Student: The target is a SecDF P1 head subdomain domain-containing protein from Barnesiella.

Target sequence: MMNRFICIPLCLFLLSVCNPKKNERPNGWYYITDRVEDSISLEPIVTINDFEEIKLDSAENLKGKFIYQITGHVAADCVEKWADATEHSIGKRIGFVFQDEVICTPCINCRIETGSFAISAQDTDIKSIYWQIVRKIHSR

Starting minibinder: MKTYKEKGEEQLKEAKKIAKELGIKPIKSEFGAEFYPLEYEKGNEYRYQNIAVLDNGVVALEFEIKKLE

Co-folded model of the target and the binder:
Amino acid sequence: MMNRFICIPLCLFLLSVCNPKKNERPNGWYYITDRVEDSISLEPIVTINDFEEIKLDSAENLKGKFIYQITGHVAADCVEKWADATEHSIGKRIGFVFQDEVICTPCINCRIETGSFAISAQDTDIKSIYWQIVRKIHSR
Amino acid sequence: MKTYKEKGEEQLKEAKKIAKELGIKPIKSEFGAEFYPLEYEKGNEYRYQNIAVLDNGVVALEFEIKKLE
């Protein structure tokens, strides 16, 4: 007797239709708790939606290579959170994550009181990341 | 034992020394950040360090030492 209620396969298909973007965490700054392993915190400190303003800086080094850096600061309502997070990270690293990649992991030596940050990576196309952030901020 | 602030100040002092020796000018951001992106070879090592002054604090943005082949 095949009273298997054919709807069982439909329930399985409904589960497979739920496809959250699990591999894409919010772009932003994260705590790093262990440099040996994948130790990026589950929750961000701030996201790019918390950025008030960013700029792309560049300079030419002695070999004629351009070095790019993103500088900016967080929105006023995030400044104290940023200061607290950097204070708790003194002697440690924090990480900027973009499109599920760790872009840079600066060592923090001080509490940062004004919400300032910098993003720099030697082997990463920082210029491309800058324009992608600008685009994402404009589309929110 | 040195504090992290003292370690940062030593990092900055060394970065300034190396920048002067190499003839590298620091990068000054529109937001007042100052960067010392020092890239050089020493012996059989490639060295990169990028020291930033953010507000009145010193952070190490990047640090890498690799053996050359």

All structures and binding outcomes here come from computed models of the complex, not from measurements.

The first step mutates binder phenylalanine 35 to serine, proline 37 to isoleucine, asparagine 44 to aspartate and leucine 61 to isoleucine. Is this variant worse at binding than the start?

Tutor: No, it is predicted to be better and becomes the working design. On the second strand, Ser35 replaces aromatic packing with a hydrogen bond to target Gln69. On the fourth, position 61 shifts from target Ala118 to Ser120. No single mutation can take the credit.

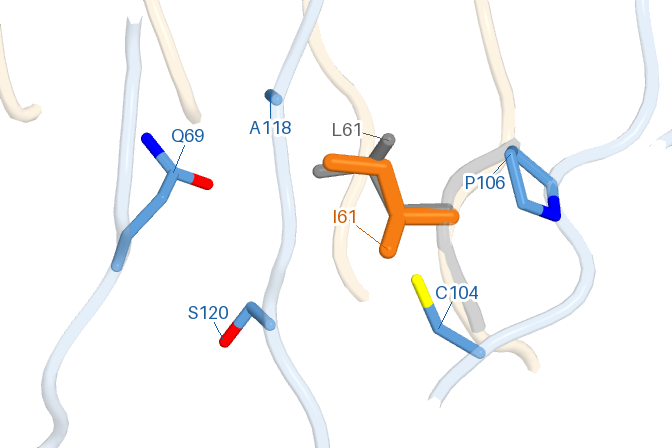
Leucine 61 (gray) to isoleucine (orange), with target Gln69, Ala118 and Ser120 in blue. The close-ups each come from a single predicted structure, whose polar contacts are dashed; the text follows the consensus of the predictions, so the two can differ.

Student: Is a variant with phenylalanine 31 to aspartate and valine 58 to threonine going to bind worse?

Tutor: No, about equally in the predictions, so the working design stays. The binder's loop loses Phe31's broad packing, but new hydrogen bonds to target His73 and Asn109 may compensate.

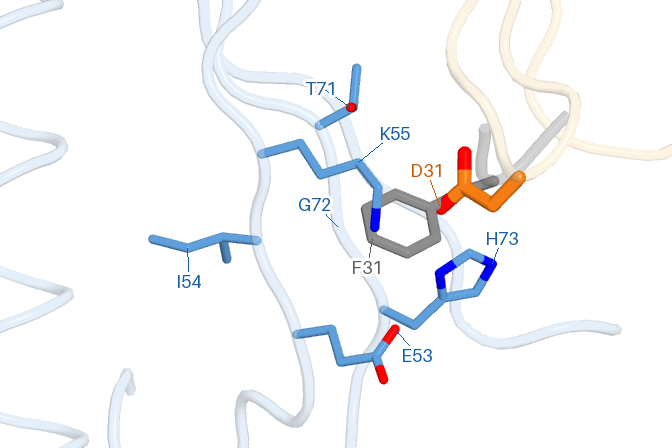
Phenylalanine 31 to aspartate, with target Glu53, Lys55 and His73.

Student: Could glutamine 11 to asparagine, alanine 60 to lysine, and glutamates 62 and 64 to aspartate weaken the interaction?

Tutor: Yes, they are expected to, and are dropped. The shorter Asp62 still bonds to the target's Gln122 backbone but leaves its Ala121, which may contribute.

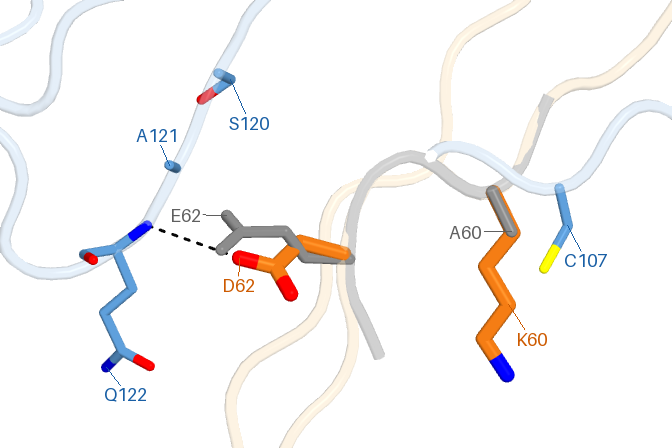
Glutamate 62 to aspartate and alanine 60 to lysine, with target Cys107, Ala121 and Gln122.

Student: Does mutating isoleucine 27 to valine, serine 29 to valine and glutamate 39 to leucine leave binding unchanged?

Tutor: No, predicted binding falls sharply. In the working design, Ile27 lies against target residues 57 to 59, while Ser29 and Glu39 hydrogen-bond to target Thr71 and Asn61. Hydrocarbon side chains cannot make those bonds, but the variant has no reliable placement to confirm a cause.

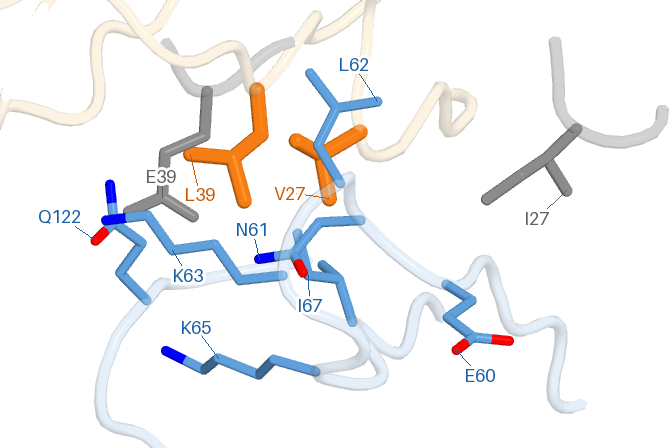
Isoleucine 27 to valine and glutamate 39 to leucine, laid onto the earlier pose, with target Asn61 and Ile67.

Student: With glutamate 39 to aspartate, tyrosine 46 to phenylalanine and tyrosine 48 to isoleucine, is binding worse than the working design's?

Tutor: Yes, it is predicted to be far worse, with no trustworthy docked structure. Both third-strand tyrosines ordinarily meet target Gln122, so losing a hydroxyl and a ring may matter, as may shortening Glu39.

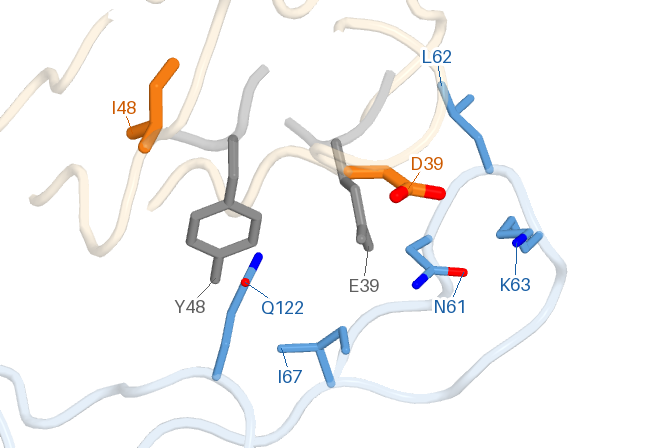
Glutamate 39 to aspartate and tyrosine 48 to isoleucine, with target Asn61 and Gln122.

Student: Are serine 29 to proline, glutamate 45 to aspartate and glutamate 62 to phenylalanine going to make binding worse?

Tutor: Yes, far worse in the model, which cannot settle on a complex. Proline may distort the first strand, and Phe62's side chain cannot replace the hydrogen bond to target Gln122.

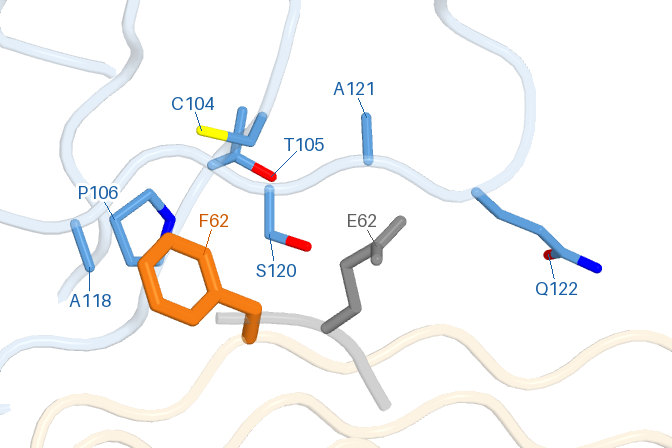
Glutamate 62 to phenylalanine, with target Ala121 and Gln122.

Student: Could serine 29 to glutamine, phenylalanine 31 to proline and isoleucine 61 to histidine weaken the interaction?

Tutor: Yes, weakening is predicted. Although Gln29 finds new hydrogen bonds, Pro31 has no lasting contact, His61 leaves target Ser120, and Glu30 loses its salt bridge to target Lys55.

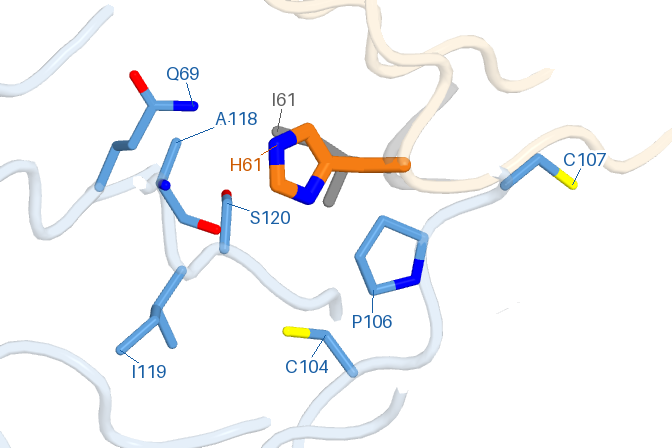
Isoleucine 61 to histidine, with target Pro106, Cys107 and Ser120.

Student: Do tyrosine 4 to phenylalanine and glutamate 39 to methionine leave binding unchanged?

Tutor: No, computed binding goes down. On the helix, Phe4 still rests against target Ile90 and Gly91. Met39 exchanges a hydrogen bond to target Asn61 for packing against target Ile67, possibly a poor trade.

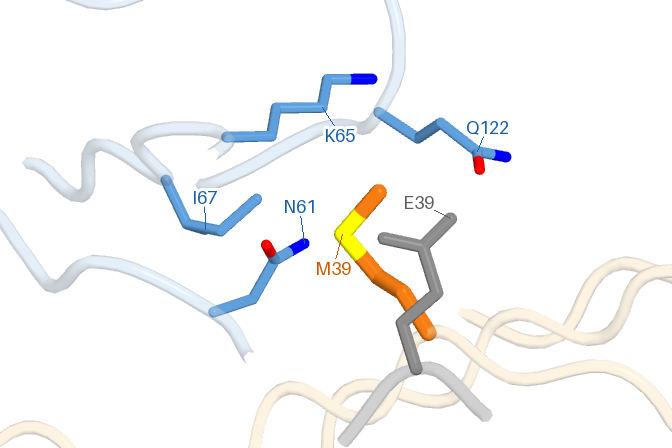
Glutamate 39 to methionine, with target Asn61 and Ile67.

Student: Is a variant with tyrosine 4 to phenylalanine, glycine 8 to phenylalanine and aspartate 55 to leucine worse at binding?

Tutor: Yes, it is predicted to be much worse. Phe4 now loses the target, suggesting that bulky Phe8 displaces the helix. Leu55 also gives up a hydrogen bond to the target's Glu113 backbone.

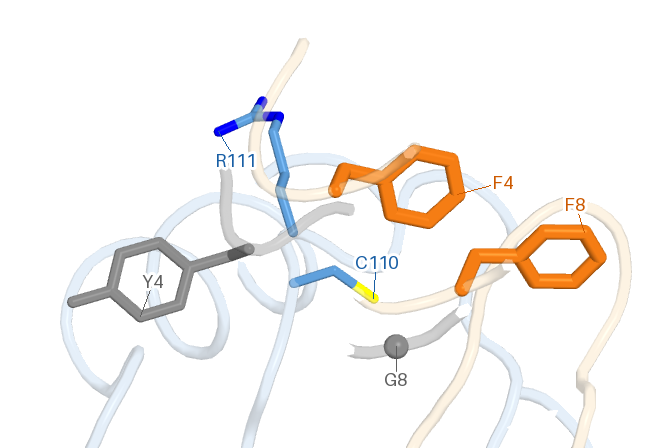
Tyrosine 4 and glycine 8 to phenylalanine, the old binder laid onto the new pose, with target Cys110 and Arg111.

Student: With leucine 22 to tyrosine and glutamate 30 to aspartate, is it going to bind worse?

Tutor: No, about equally by prediction, so neither is kept. Tyr22 preserves packing against target Leu62, and Asp30 retains the charge that pairs with target Lys55.

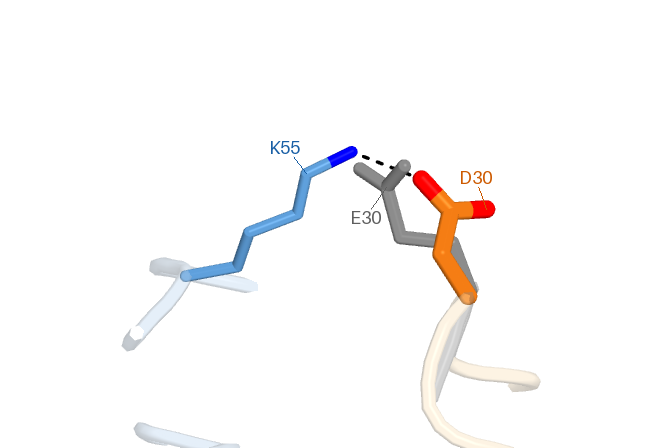
Glutamate 30 to aspartate, with target Lys55.

Student: Could phenylalanine 31 to lysine and asparagine 50 to histidine weaken the interaction?

Tutor: Unlikely; modelled binding stays similar, and the working design remains the first step's. Lys31 forms a salt bridge with target Glu53 and a hydrogen bond to target His73, perhaps offsetting the lost ring. His50 maintains the bond to target Gln69.

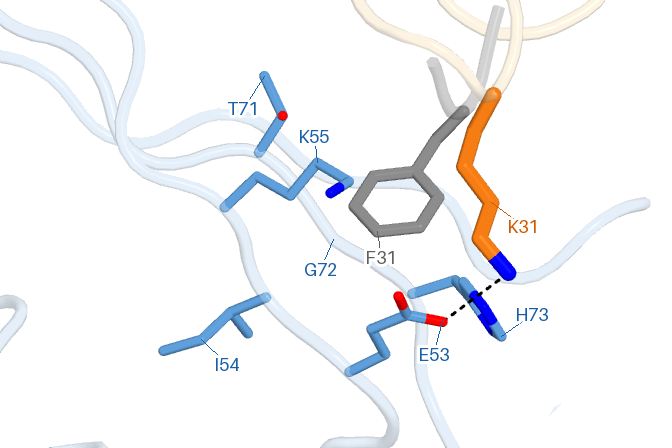
Phenylalanine 31 to lysine, with target Glu53 and His73.

Student: Do asparagine 50 to valine, alanine 52 to isoleucine and glycine 57 to lysine leave binding unchanged?

Tutor: No, predicted binding goes up, and all three are kept. They only graze the target, and Val50 forfeits the bond to target Gln69, so their contacts explain little. Valine and isoleucine favor strands and may steady the binder's sheet.

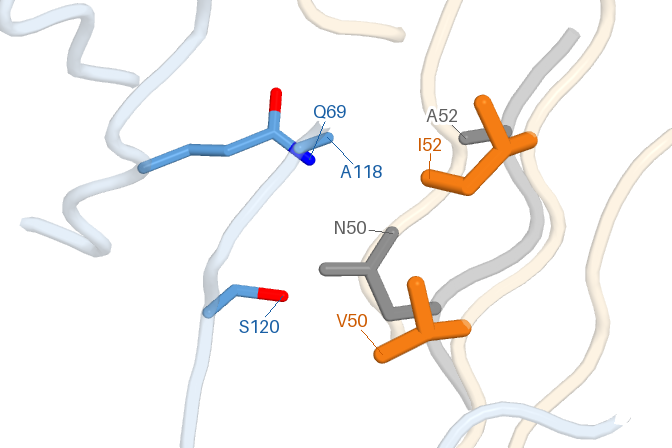
Asparagine 50 to valine and alanine 52 to isoleucine, with target Gln69, Ala118 and Ser120.

Student: Is a variant with leucine 22 to tryptophan, phenylalanine 31 to arginine and isoleucine 37 to tyrosine worse than this working design?

Tutor: Yes, predicted binding is far worse. Arg31 holds only target His73, and Tyr37 moves from target Gln69 to Ser120. Since position 31 tolerates aspartate and lysine in earlier steps, the combined bulk may matter more than losing its ring.

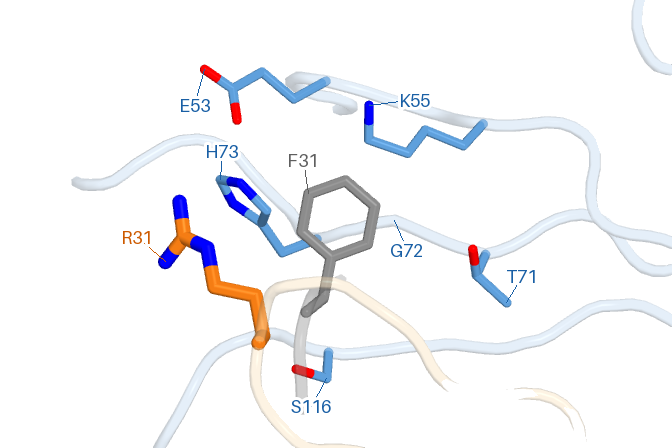
Phenylalanine 31 to arginine, with target Glu53, Thr71 and His73.

Student: Are alanine 33 to isoleucine and tyrosine 46 to glutamine going to make binding worse?

Tutor: No, it is expected to improve, and both carry forward. Unlike alanine, Ile33 reaches from the second strand to target Thr71 and Ser116, plausibly filling a gap. Position 46 stays peripheral, while Glu39 gains a salt bridge to target Lys65 and a hydrogen bond to target Gln122.

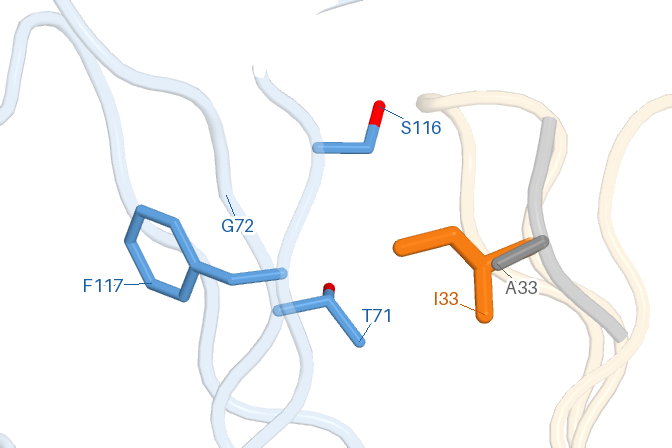
Alanine 33 to isoleucine, with target Thr71 and Ser116.

Student: Could glutamine 11 to lysine, isoleucine 24 to threonine and glutamate 64 to lysine weaken the interaction?

Tutor: Unlikely; they are predicted to strengthen it and join the working design. The benefit looks indirect: position 24 loosens from target Asn61 and position 64 loses a salt bridge to target Arg35, but Val58 and Glu62 gain hydrogen bonds to target Asn109 and Thr105.

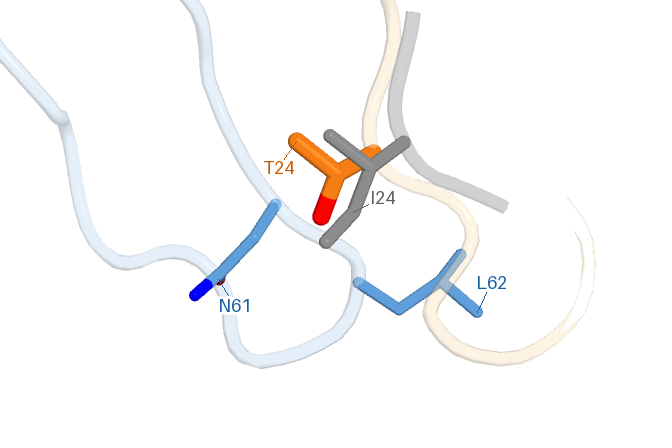
Isoleucine 24 to threonine, with target Asn61 and Leu62.

Student: Do glycine 8 to lysine, glutamate 30 to glutamine, glutamine 46 to leucine and valine 59 to histidine leave binding unchanged?

Tutor: No, modelled binding goes down. His59 keeps valine's contacts and Lys8 engages target Asn109, but Tyr4 loses target Ile90, Gly91 and Asn109. Again, a large residue at position 8 may push the helix away.

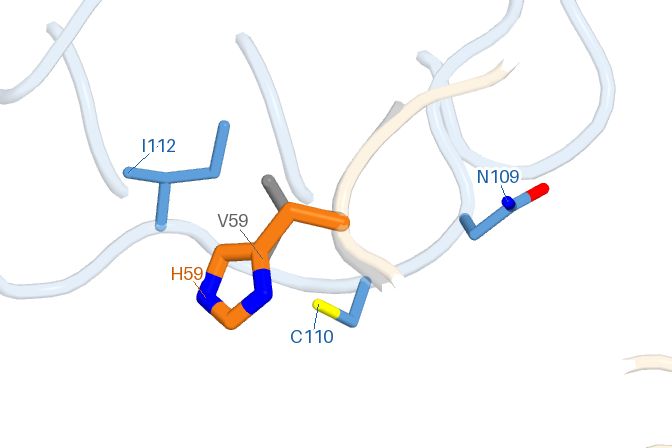
Valine 59 to histidine, with target Asn109, Cys110 and Ile112.

Student: Is a variant with leucine 22 to isoleucine and glutamate 39 to arginine worse at binding?

Tutor: No, it is predicted to be equivalent and is not adopted. Position 22 still only brushes target Leu62. Arg39 loses target Lys65 and Gln122, but bonds to the target's Ala121 backbone and removes a negative charge near its Asp123, perhaps an even exchange.

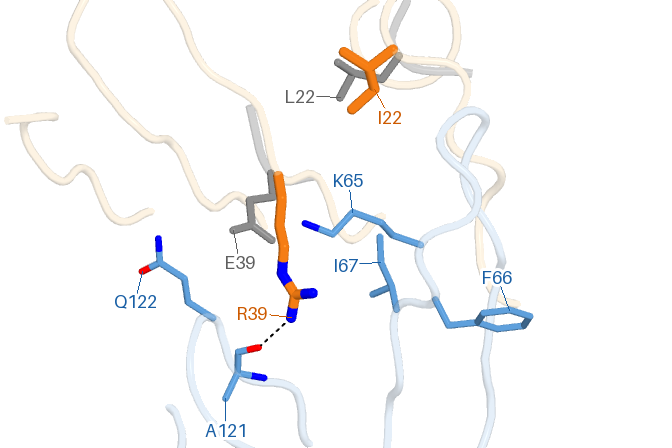
Glutamate 39 to arginine and leucine 22 to isoleucine, with target Lys65, Ala121 and Gln122.

Student: Which design is best overall?

Tutor: The one combining the first, twelfth, fourteenth and fifteenth steps. It has a confidently modelled interface and is predicted to bind far better than the start.

Final sequence: MKTYKEKGEEKLKEAKKIAKELGTKPIKSEFGIESYILEYEKGDEQRYQVIIVLDNKVVAIEFKIKKLE

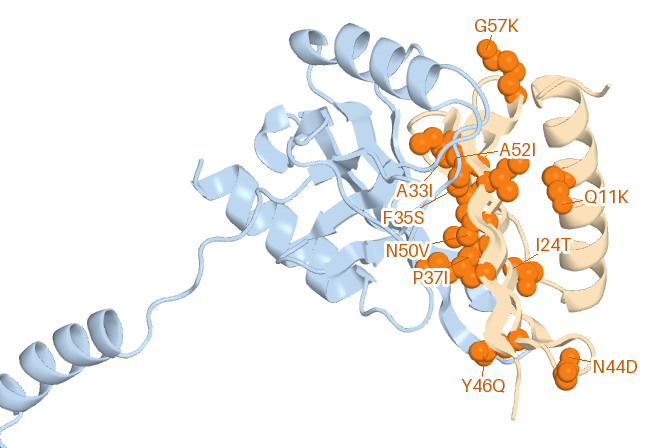
The final complex, target pale blue and binder pale orange, with side chains that differ from the start as orange spheres.

Student: What does this target want from a binder?

Tutor: The predictions favor a strand whose backbone, at Val59 and Ile61, pairs with target Asn109 and Cys107. They favor branched hydrophobic side chains across the binder's sheet, with Ile27, Ile33, Ile37 and Ile52 meeting target Ala59, Thr71, Ile67 and Ala118, respectively. Polar groups complete the fit: Ser35, Tyr48 and Glu62 bond to target Gln69, Ser120 and Thr105, while Glu39 and Lys66 pair with target Lys65 and Asp123. Aromatic Tyr4 covers target Ile90, and Phe31 covers the patch around target His73, though some charged replacements there appear tolerable.

They argue against bulk at binder position 8, proline at 29 or 31, hydrophobic residues at 39, and replacing Tyr48 or Glu62. Each warning is an inference, because those mutations always come with others.